Side-chain changes in a minibinder against a Capnocytophaga toxin

The target was a Capnocytophaga toxin, possibly a single domain of it: MNYKFKATPNFAKELKTLAKKYKSLKQDIEELKKEYEENPLLGNSLGGGYRKIRLKISSKKQGKRGGARVITHEVILNIATDEETTSVLLISIYDKSDFSTIDITPFKDFVKEYREQEEENLKNK

The starting binder, and so the first lead, had 72 residues: RRFKSMAARWEKQLQLYRIFQRVAKEAGLPPVSKNPLTARIYQAFLDLSEDADLSDEELEALARELIRRAQQ

Predicted complex (target, then binder):
């Protein structure tokens, strides 16, 4: 199983902001990608290929359980070929102390539109 | 006032994405999802617009200005 991780510019902005506060965060994301590849059931499924993944912020001093949450969306891209690639889009990262609930409805239209541009081009190649 | 609902935040993100993508397409740029330069300009657009109280027309003008500067 091949994995391709891609971050939206929105995710990149959120990560940059949080990384100013928690210097380990970029490394924590790289470790998350490895963990995702080793455990395809990582996190909680939200349906439709969406997941909420609990990310422990290594540099956060407080003993709080919160930490960061990462929202991802995955699809399998290589149905027309023998090669299977799972595309994992990193959509959002946030500190749990800033938001207590999650509703993926607002993400769905964004992700659909973002990926339609990607999938359309892949289909034509 | 730092705390806003995730839903309200992402409704705004969707609005900004749609406005920028339309303006970028009119300017002949590839989509944000496919092109690193377009994605960089979009990032700058987000930085300036996310917390601003701008009309759709003002957002379109901002996007056009950022694209013109990046293409010089």

The site combined a hydrophobic patch on the target, including Tyr94, Phe99, Pro106, Phe107 and Phe110, with polar residues such as Asn10, Lys13, Glu14 and Glu113. The binder laid its first helix over that patch, ran a loop past target Tyr114, Gln117 and Asn121, and set its second helix against target Pro9, Asn10 and Lys13. All structures and binding outcomes here were computed, not measured.

1. Once Ala7→Phe/Arg9→Asn/Ser33→Met was made, the binder was predicted to grip far more loosely than the starting design. Binder Arg9 had formed a salt bridge with target Glu14, and the backbone of binder Ser33 had hydrogen-bonded to target Lys6, while binder Ala7 only grazed target Pro106. No reliable pose emerged, and no single change could be blamed.

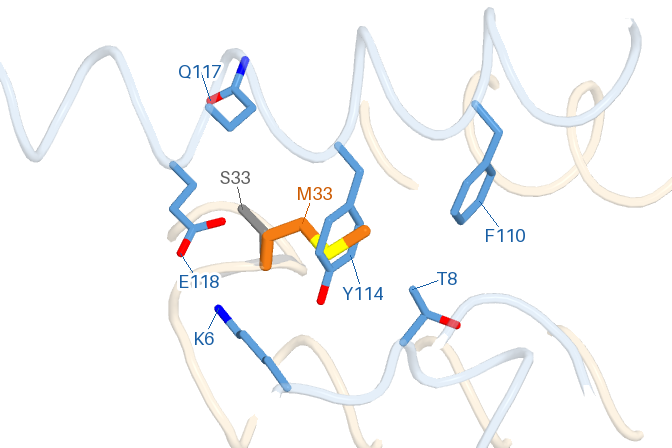
Ser33→Met laid onto the earlier pose, with the old side chain gray, the new one orange, and target residues including Lys6 and Tyr114 blue. The close-ups each come from a single predicted structure, whose polar contacts are dashed; the text follows the consensus of the predictions, so the two can differ.

2. Taking on Gln43→Met brought a large predicted loss of binding. This second-helix glutamine had lightly brushed target Pro9, Ala12 and Lys13. The variant could not be placed with confidence, and such faint contacts did not explain why.

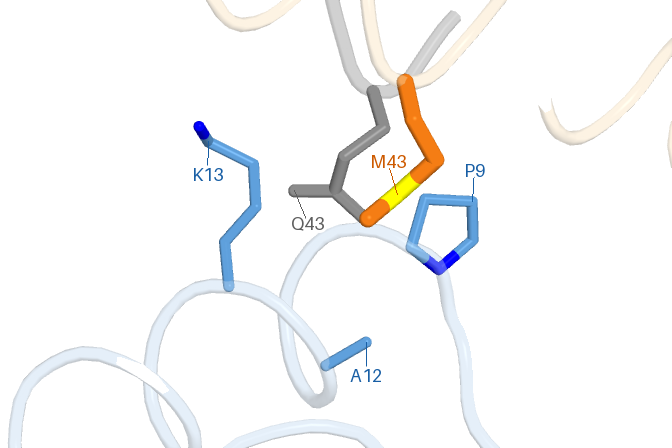
Gln43→Met beside target Pro9, Ala12 and Lys13.

3. With Glu11→Tyr, the modelled grip was much worse. The first-helix glutamate had scarcely reached target Pro106. Exchanging its charge for an aromatic ring left the pose uncertain, for reasons the contacts did not reveal.

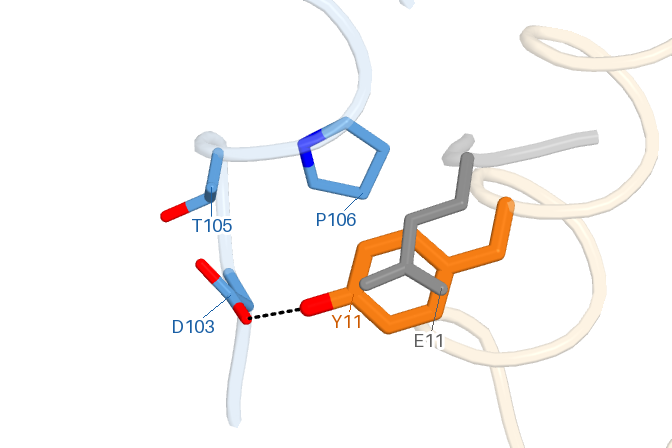
Glu11→Tyr near target Asp103, Thr105 and Pro106.

4. The Arg18→Tyr/Ser33→Glu/Lys34→Thr variant was expected to associate far less readily than the current lead, and had no dependable pose. It removed a like-charge pairing between binder Lys34 and target Lys125, but also binder Arg18's salt bridge to target Glu113. That sacrifice, or the new loop charge near target Tyr114, may have outweighed any relief.

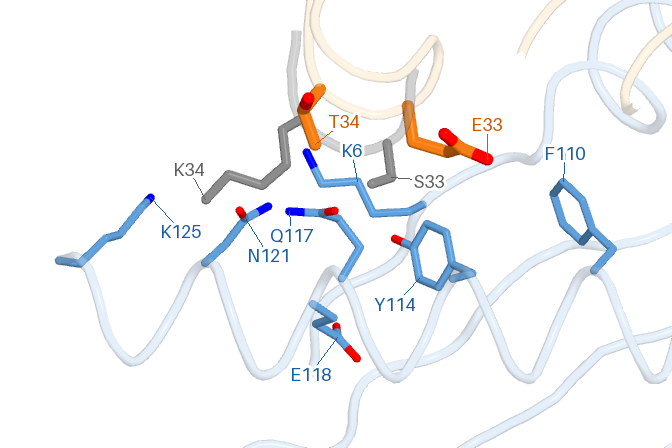
Ser33→Glu/Lys34→Thr with target Lys6, Tyr114, Asn121 and Lys125.

5. What Lys4→Met/Gln13→Leu/Ser33→Tyr did to predicted binding was reduce it sharply. Binder Lys4 had hardly met target Phe99, but binder Gln13 had made a hydrogen bond to target Asn10 that leucine's side chain could not supply. Tyrosine may also have crowded the loop, though the pose was too uncertain to tell.

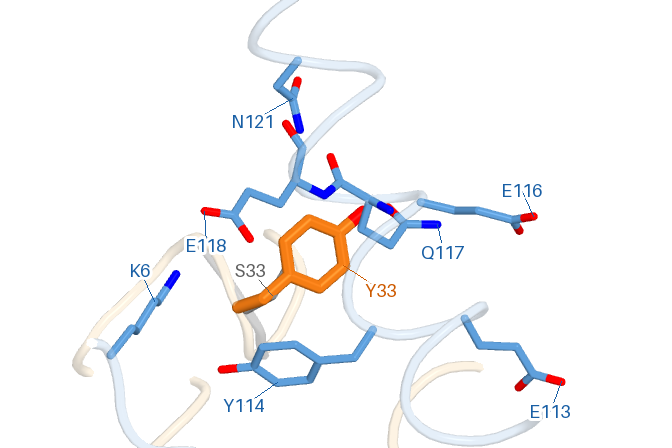
Ser33→Tyr overlaid on the earlier pose, near target Lys6, Tyr114 and Glu118.

6. The computed effect of Gln43→Tyr on affinity was strongly detrimental, and no trustworthy pose was found. Like methionine, tyrosine may have been the wrong shape for the space beside target Pro9, Ala12 and Lys13.

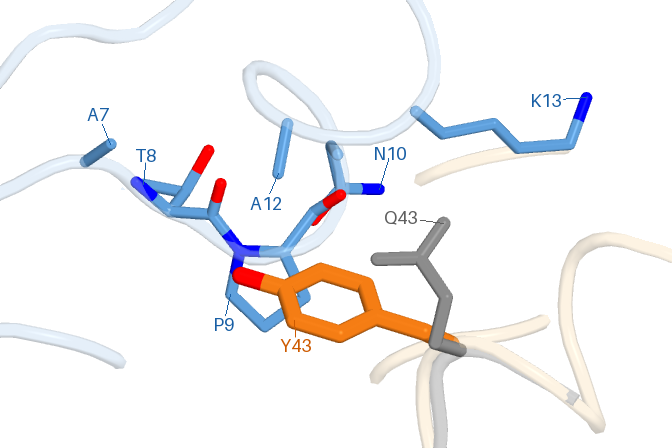
Gln43→Tyr set on the earlier pose, beside target Pro9, Ala12 and Lys13.

7. Once Met6→Leu was made, the binder was predicted to grip more tightly, and this design became the current lead. In the first helix, leucine kept methionine's contacts with target Tyr94, Phe99 and Phe107 but not Ile102. Binder Ala7 settled against target Asp103 and Pro106, while binder Trp10 left that proline. The less flexible leucine may have fitted the aromatic patch at a smaller cost in mobility.

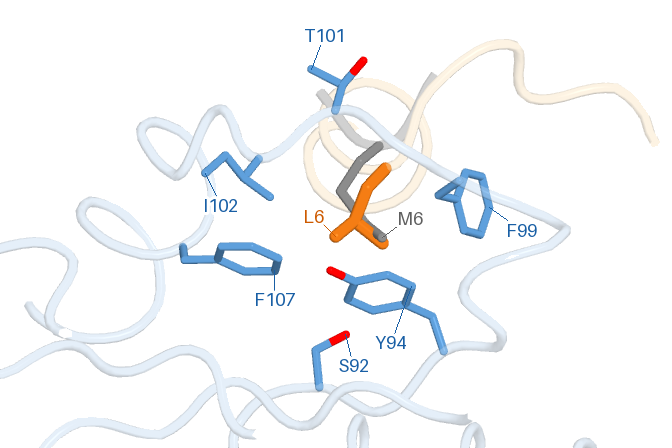
Met6→Leu among target Tyr94, Phe99, Ile102 and Phe107.

8. Adopting Glu50→Lys resulted in a steep loss of modelled binding, with no credible pose. This loop glutamate had formed a salt bridge with target Lys13, so reversing its charge probably turned attraction into repulsion.

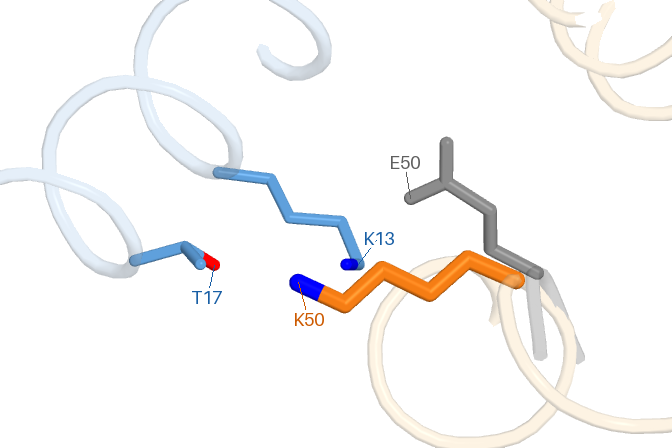
Glu50→Lys placed on the earlier pose, with target Lys13 and Thr17.

9. With Trp10→Met, the predicted grip was far worse. This first-helix tryptophan had nestled against target Asn10, Ile91, Ser92, Phe107 and Phe110, hydrogen-bonding to Glu14 and Ser92. Methionine offered neither the broad ring nor its hydrogen-bond donor, plausibly why the binder found no settled position.

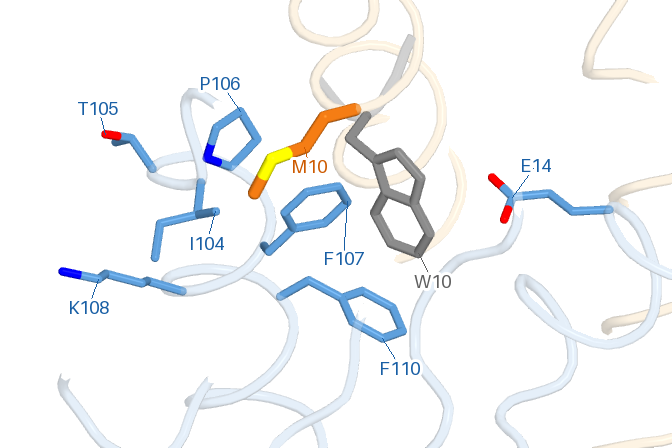
Trp10→Met laid onto the earlier pose, near target Glu14, Phe107 and Phe110.

10. The Tyr42→His variant was computed to associate much less readily than the current lead. On the second helix, histidine still touched target Pro9 but lost tyrosine's packing and hydrogen bond with target Asn10, suggesting that the smaller ring fell short. Binder Gln43 also left target Pro9, and a regained backbone hydrogen bond from binder Ser33 to target Lys6 did not compensate.

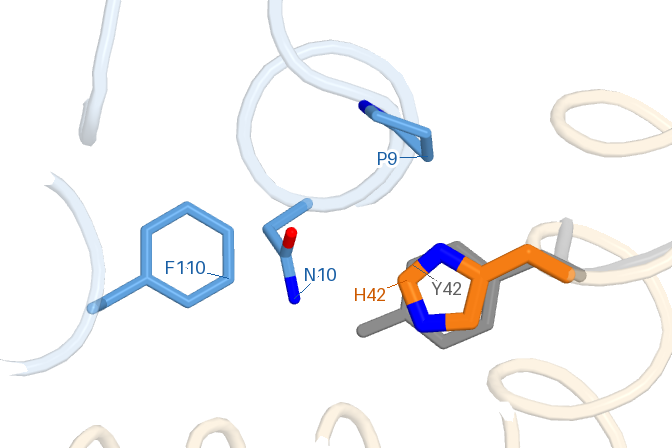
Tyr42→His beside target Pro9, Asn10 and Phe110.

11. Ser5→Glu greatly reduced predicted binding and left the pose unresolved. The serine, just ahead of the first helix, had only skimmed target Phe99, which gave no clear explanation.

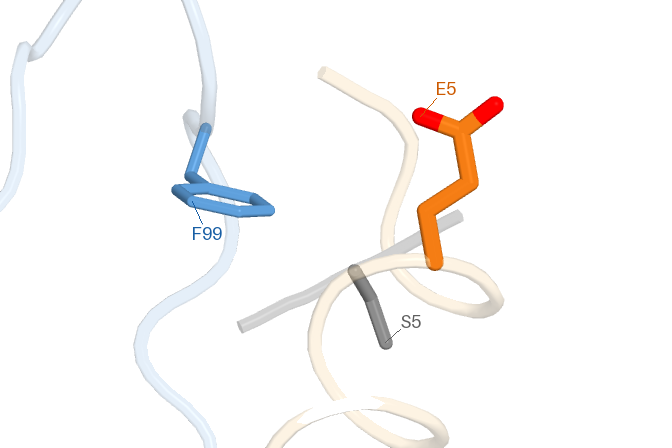
Ser5→Glu overlaid on the earlier pose, next to target Phe99.

12. The expected effect of Ala7→Met/Ser33→Asn/Gln43→Met on affinity was severely detrimental. In the current lead, the alanine had rested on target Asp103 and Pro106, the serine on Tyr114 and the glutamine on Pro9. No convincing pose remained. Gln43→Met had already been harmful alone, though the other changes could have contributed.

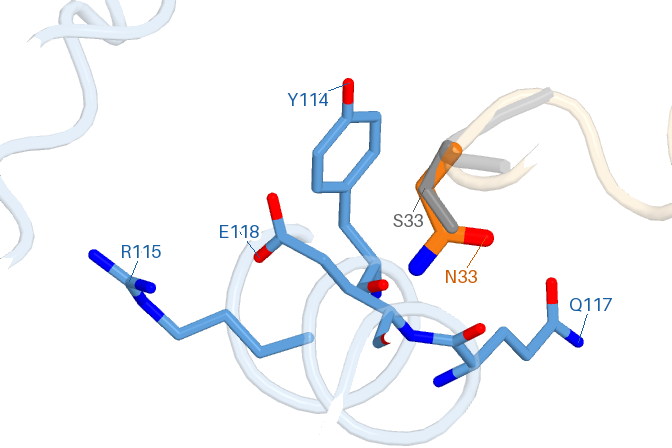
Ser33→Asn set on the earlier pose, near target Tyr114, Gln117 and Glu118.

13. Once Gln13→Ile/Tyr17→Ala/Lys34→Arg was made, the modelled grip was far looser and the pose doubtful. The binder gave up the amide that bonded to target Asn10 and the ring that covered target Phe110 and Tyr114. Either loss might have mattered, whereas the replaced lysine had only grazed target Gln117 and Glu118.

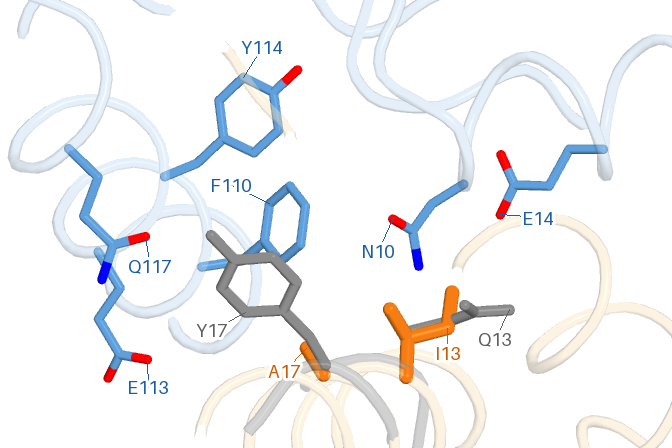
Gln13→Ile/Tyr17→Ala placed on the earlier pose, with target Asn10, Phe110 and Tyr114.

14. Taking on Lys34→Ser improved predicted binding, and it joined Leu6 in the current lead. Where lysine had made only glancing contact, serine touched and hydrogen-bonded to target Asn121, so a short polar group seemed to suit this loop. The first helix adjusted too: binder Trp10 reached target Ile102, and binder Gln13 packed against target Asn10 and bonded to Glu14. Meanwhile binder Leu6 lost target Phe107, and binder Ala7 lost target Asp103 and Pro106.

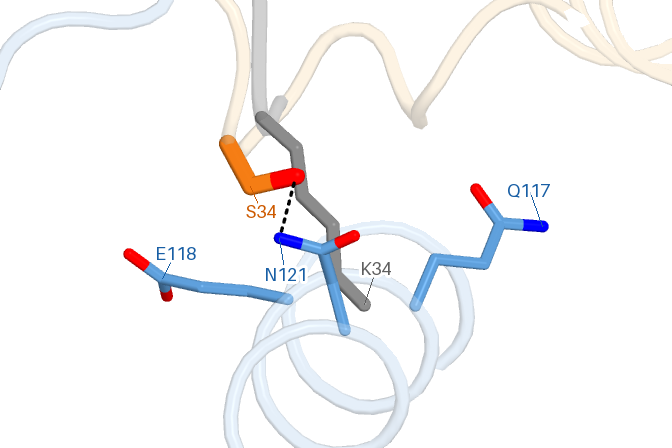
Lys34→Ser beside target Gln117, Glu118 and Asn121.

15. With Trp10→Val/Gln21→Ser/Leu46→Tyr, the computed grip was much worse. Valine touched target Pro106 and Phe107 but lost tryptophan's reach to Ile71, Ile102 and Ile104 and its hydrogen bond to Ser92. Binder Ser21 bonded to target Gln117, while binder Tyr46 kept target Pro9 but not Asn10. The pose shifted, and binder Leu6 left target Tyr94 and Phe99. Given design 9, the missing tryptophan was a likely contributor.

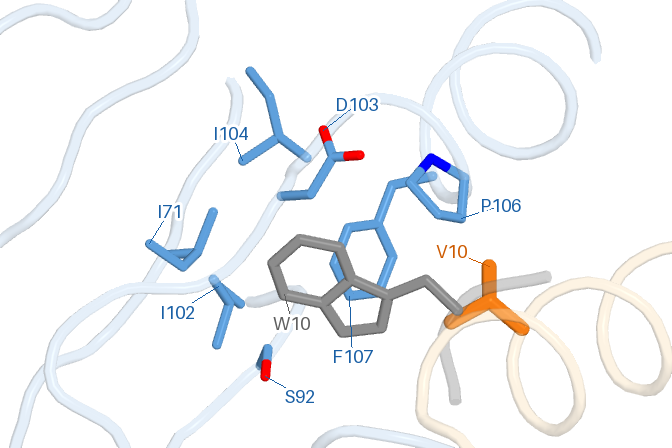
Trp10→Val among target Ile71, Ser92, Pro106 and Phe107.

16. The Glu11→Tyr/Asn35→Asp/Gln43→Leu variant was predicted to associate more readily, and all three changes entered the current lead. Binder Leu43 kept target Pro9 and added Lys13, perhaps suiting their nonpolar carbons. Binder Tyr11 lay on target Pro106 as glutamate had, and loop position 35 made no lasting contact before or after. Binder Leu6 regained target Phe107, and binder Trp10 traded target Ile102 for Asn10 and a hydrogen bond to Glu14. Credit could not be assigned, but since Glu11→Tyr alone had hurt the starting design, its effect may have depended on context.

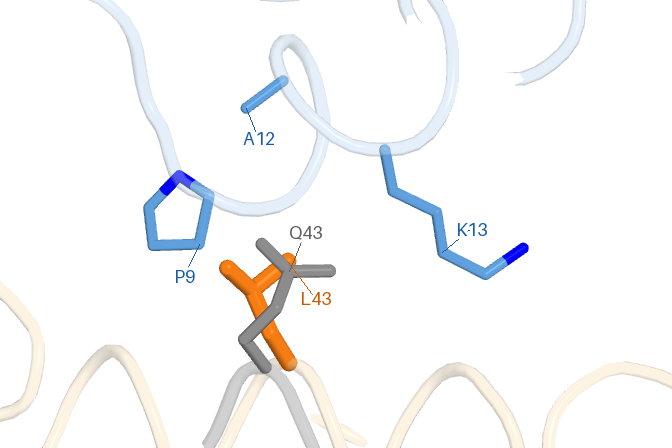
Gln43→Leu beside target Pro9, Ala12 and Lys13.

17. What Arg9→Gln/Tyr11→Leu/Pro31→Val did to modelled binding was cut it heavily, leaving no reliable pose. Binder Arg9 had bridged to target Glu14, leaned on Phe99 and bonded to the Ile93 backbone, a combination that shorter, neutral glutamine was unlikely to reproduce. The other changes may have disturbed packing against target Pro106, Gln117 and Asn121.

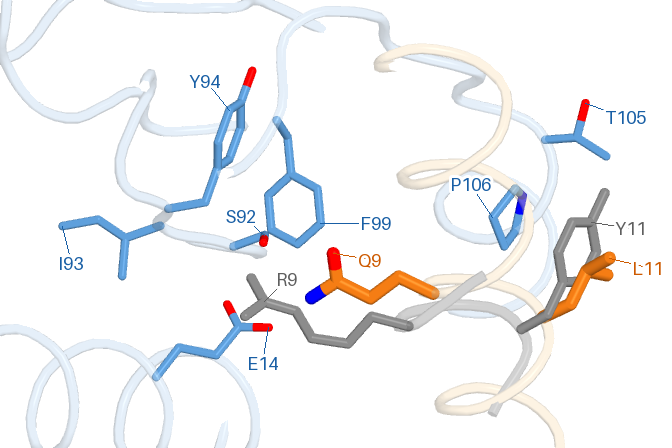
Arg9→Gln/Tyr11→Leu laid onto the earlier pose, with target Glu14, Ile93, Phe99 and Pro106.

18. The predicted effect of Leu6→Met/Tyr11→Arg/Ser33→Ala on affinity was detrimental. Methionine lost target Ile102, and arginine scarcely met target Pro106. Alanine still lay against target Tyr114 and Glu118 but lacked serine's hydrogen bonds to their backbones. Binder Trp10 lost its bond to target Glu14, and binder Leu46 left target Asn10. Together these losses apparently outweighed a new salt bridge from binder Asp47 to target Lys13.

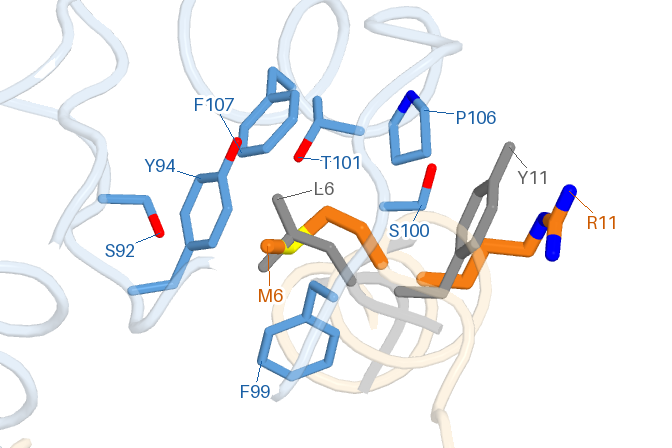
Leu6→Met/Tyr11→Arg near target Tyr94, Phe99, Pro106 and Phe107.

19. Once Ser33→Trp was made, the binder was expected to grip far more loosely than the current lead, and its placement became uncertain. Serine had sat close enough to bond to the backbones of target Tyr114 and Glu118, probably leaving too little room for an indole ring.

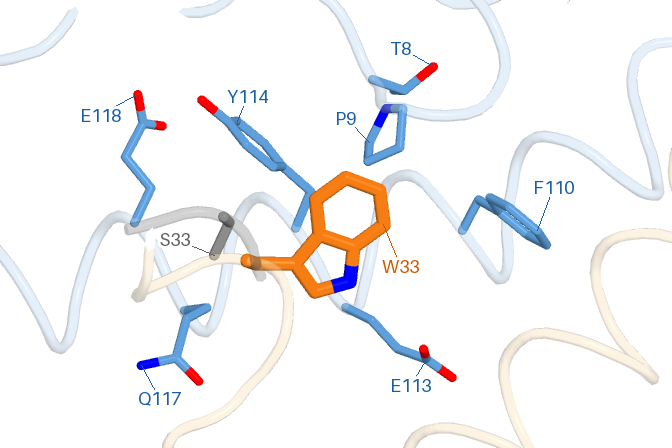
Ser33→Trp overlaid on the earlier pose, among target Tyr114, Gln117 and Glu118.

The best overall was design 16, which carried Met6→Leu/Glu11→Tyr/Lys34→Ser/Asn35→Asp/Gln43→Leu and was predicted to bind far better than the start, through a confidently modelled interface: RRFKSLAARWYKQLQLYRIFQRVAKEAGLPPVSSDPLTARIYLAFLDLSEDADLSDEELEALARELIRRAQQ

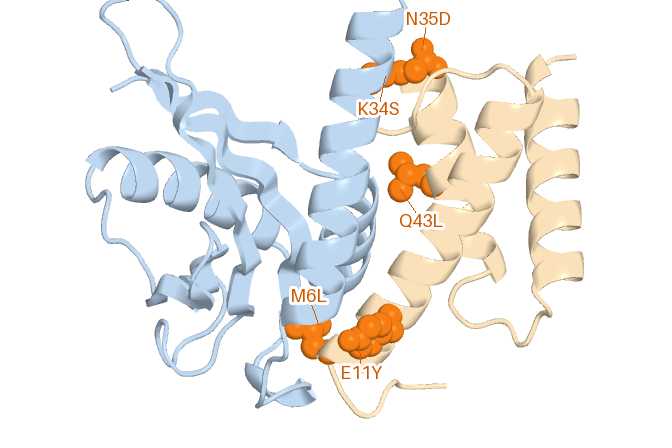
The final complex, with the target pale blue, the binder pale orange and the side chains that differ from the start as orange spheres.

The predictions favored a first helix anchored in the target's hydrophobic patch. At binder position 10 they preferred tryptophan, whose ring met target Ile91, Phe107 and Phe110 while allowing hydrogen bonding, and at position 6 leucine, against target Tyr94 and Phe99. Elsewhere they favored binder Tyr42 reaching target Asn10, an acidic residue at position 50 facing target Lys13, and small hydroxyl side chains at loop positions 33 and 34, beside target Tyr114, Glu118 and Asn121.

Support for other positions came only from combined changes: binder Arg9 and Arg18 paired with target Glu14 and Glu113, binder Gln13 bonded to target Asn10, binder Tyr17 covered target Phe110 and Tyr114, and binder Leu43 met target Pro9 and Lys13. In the binder, the predictions argued against shrinking Trp10 or Tyr42, reversing the charge of Glu50, adding bulk at position 33, placing glutamate at 5, or using methionine or tyrosine at 43.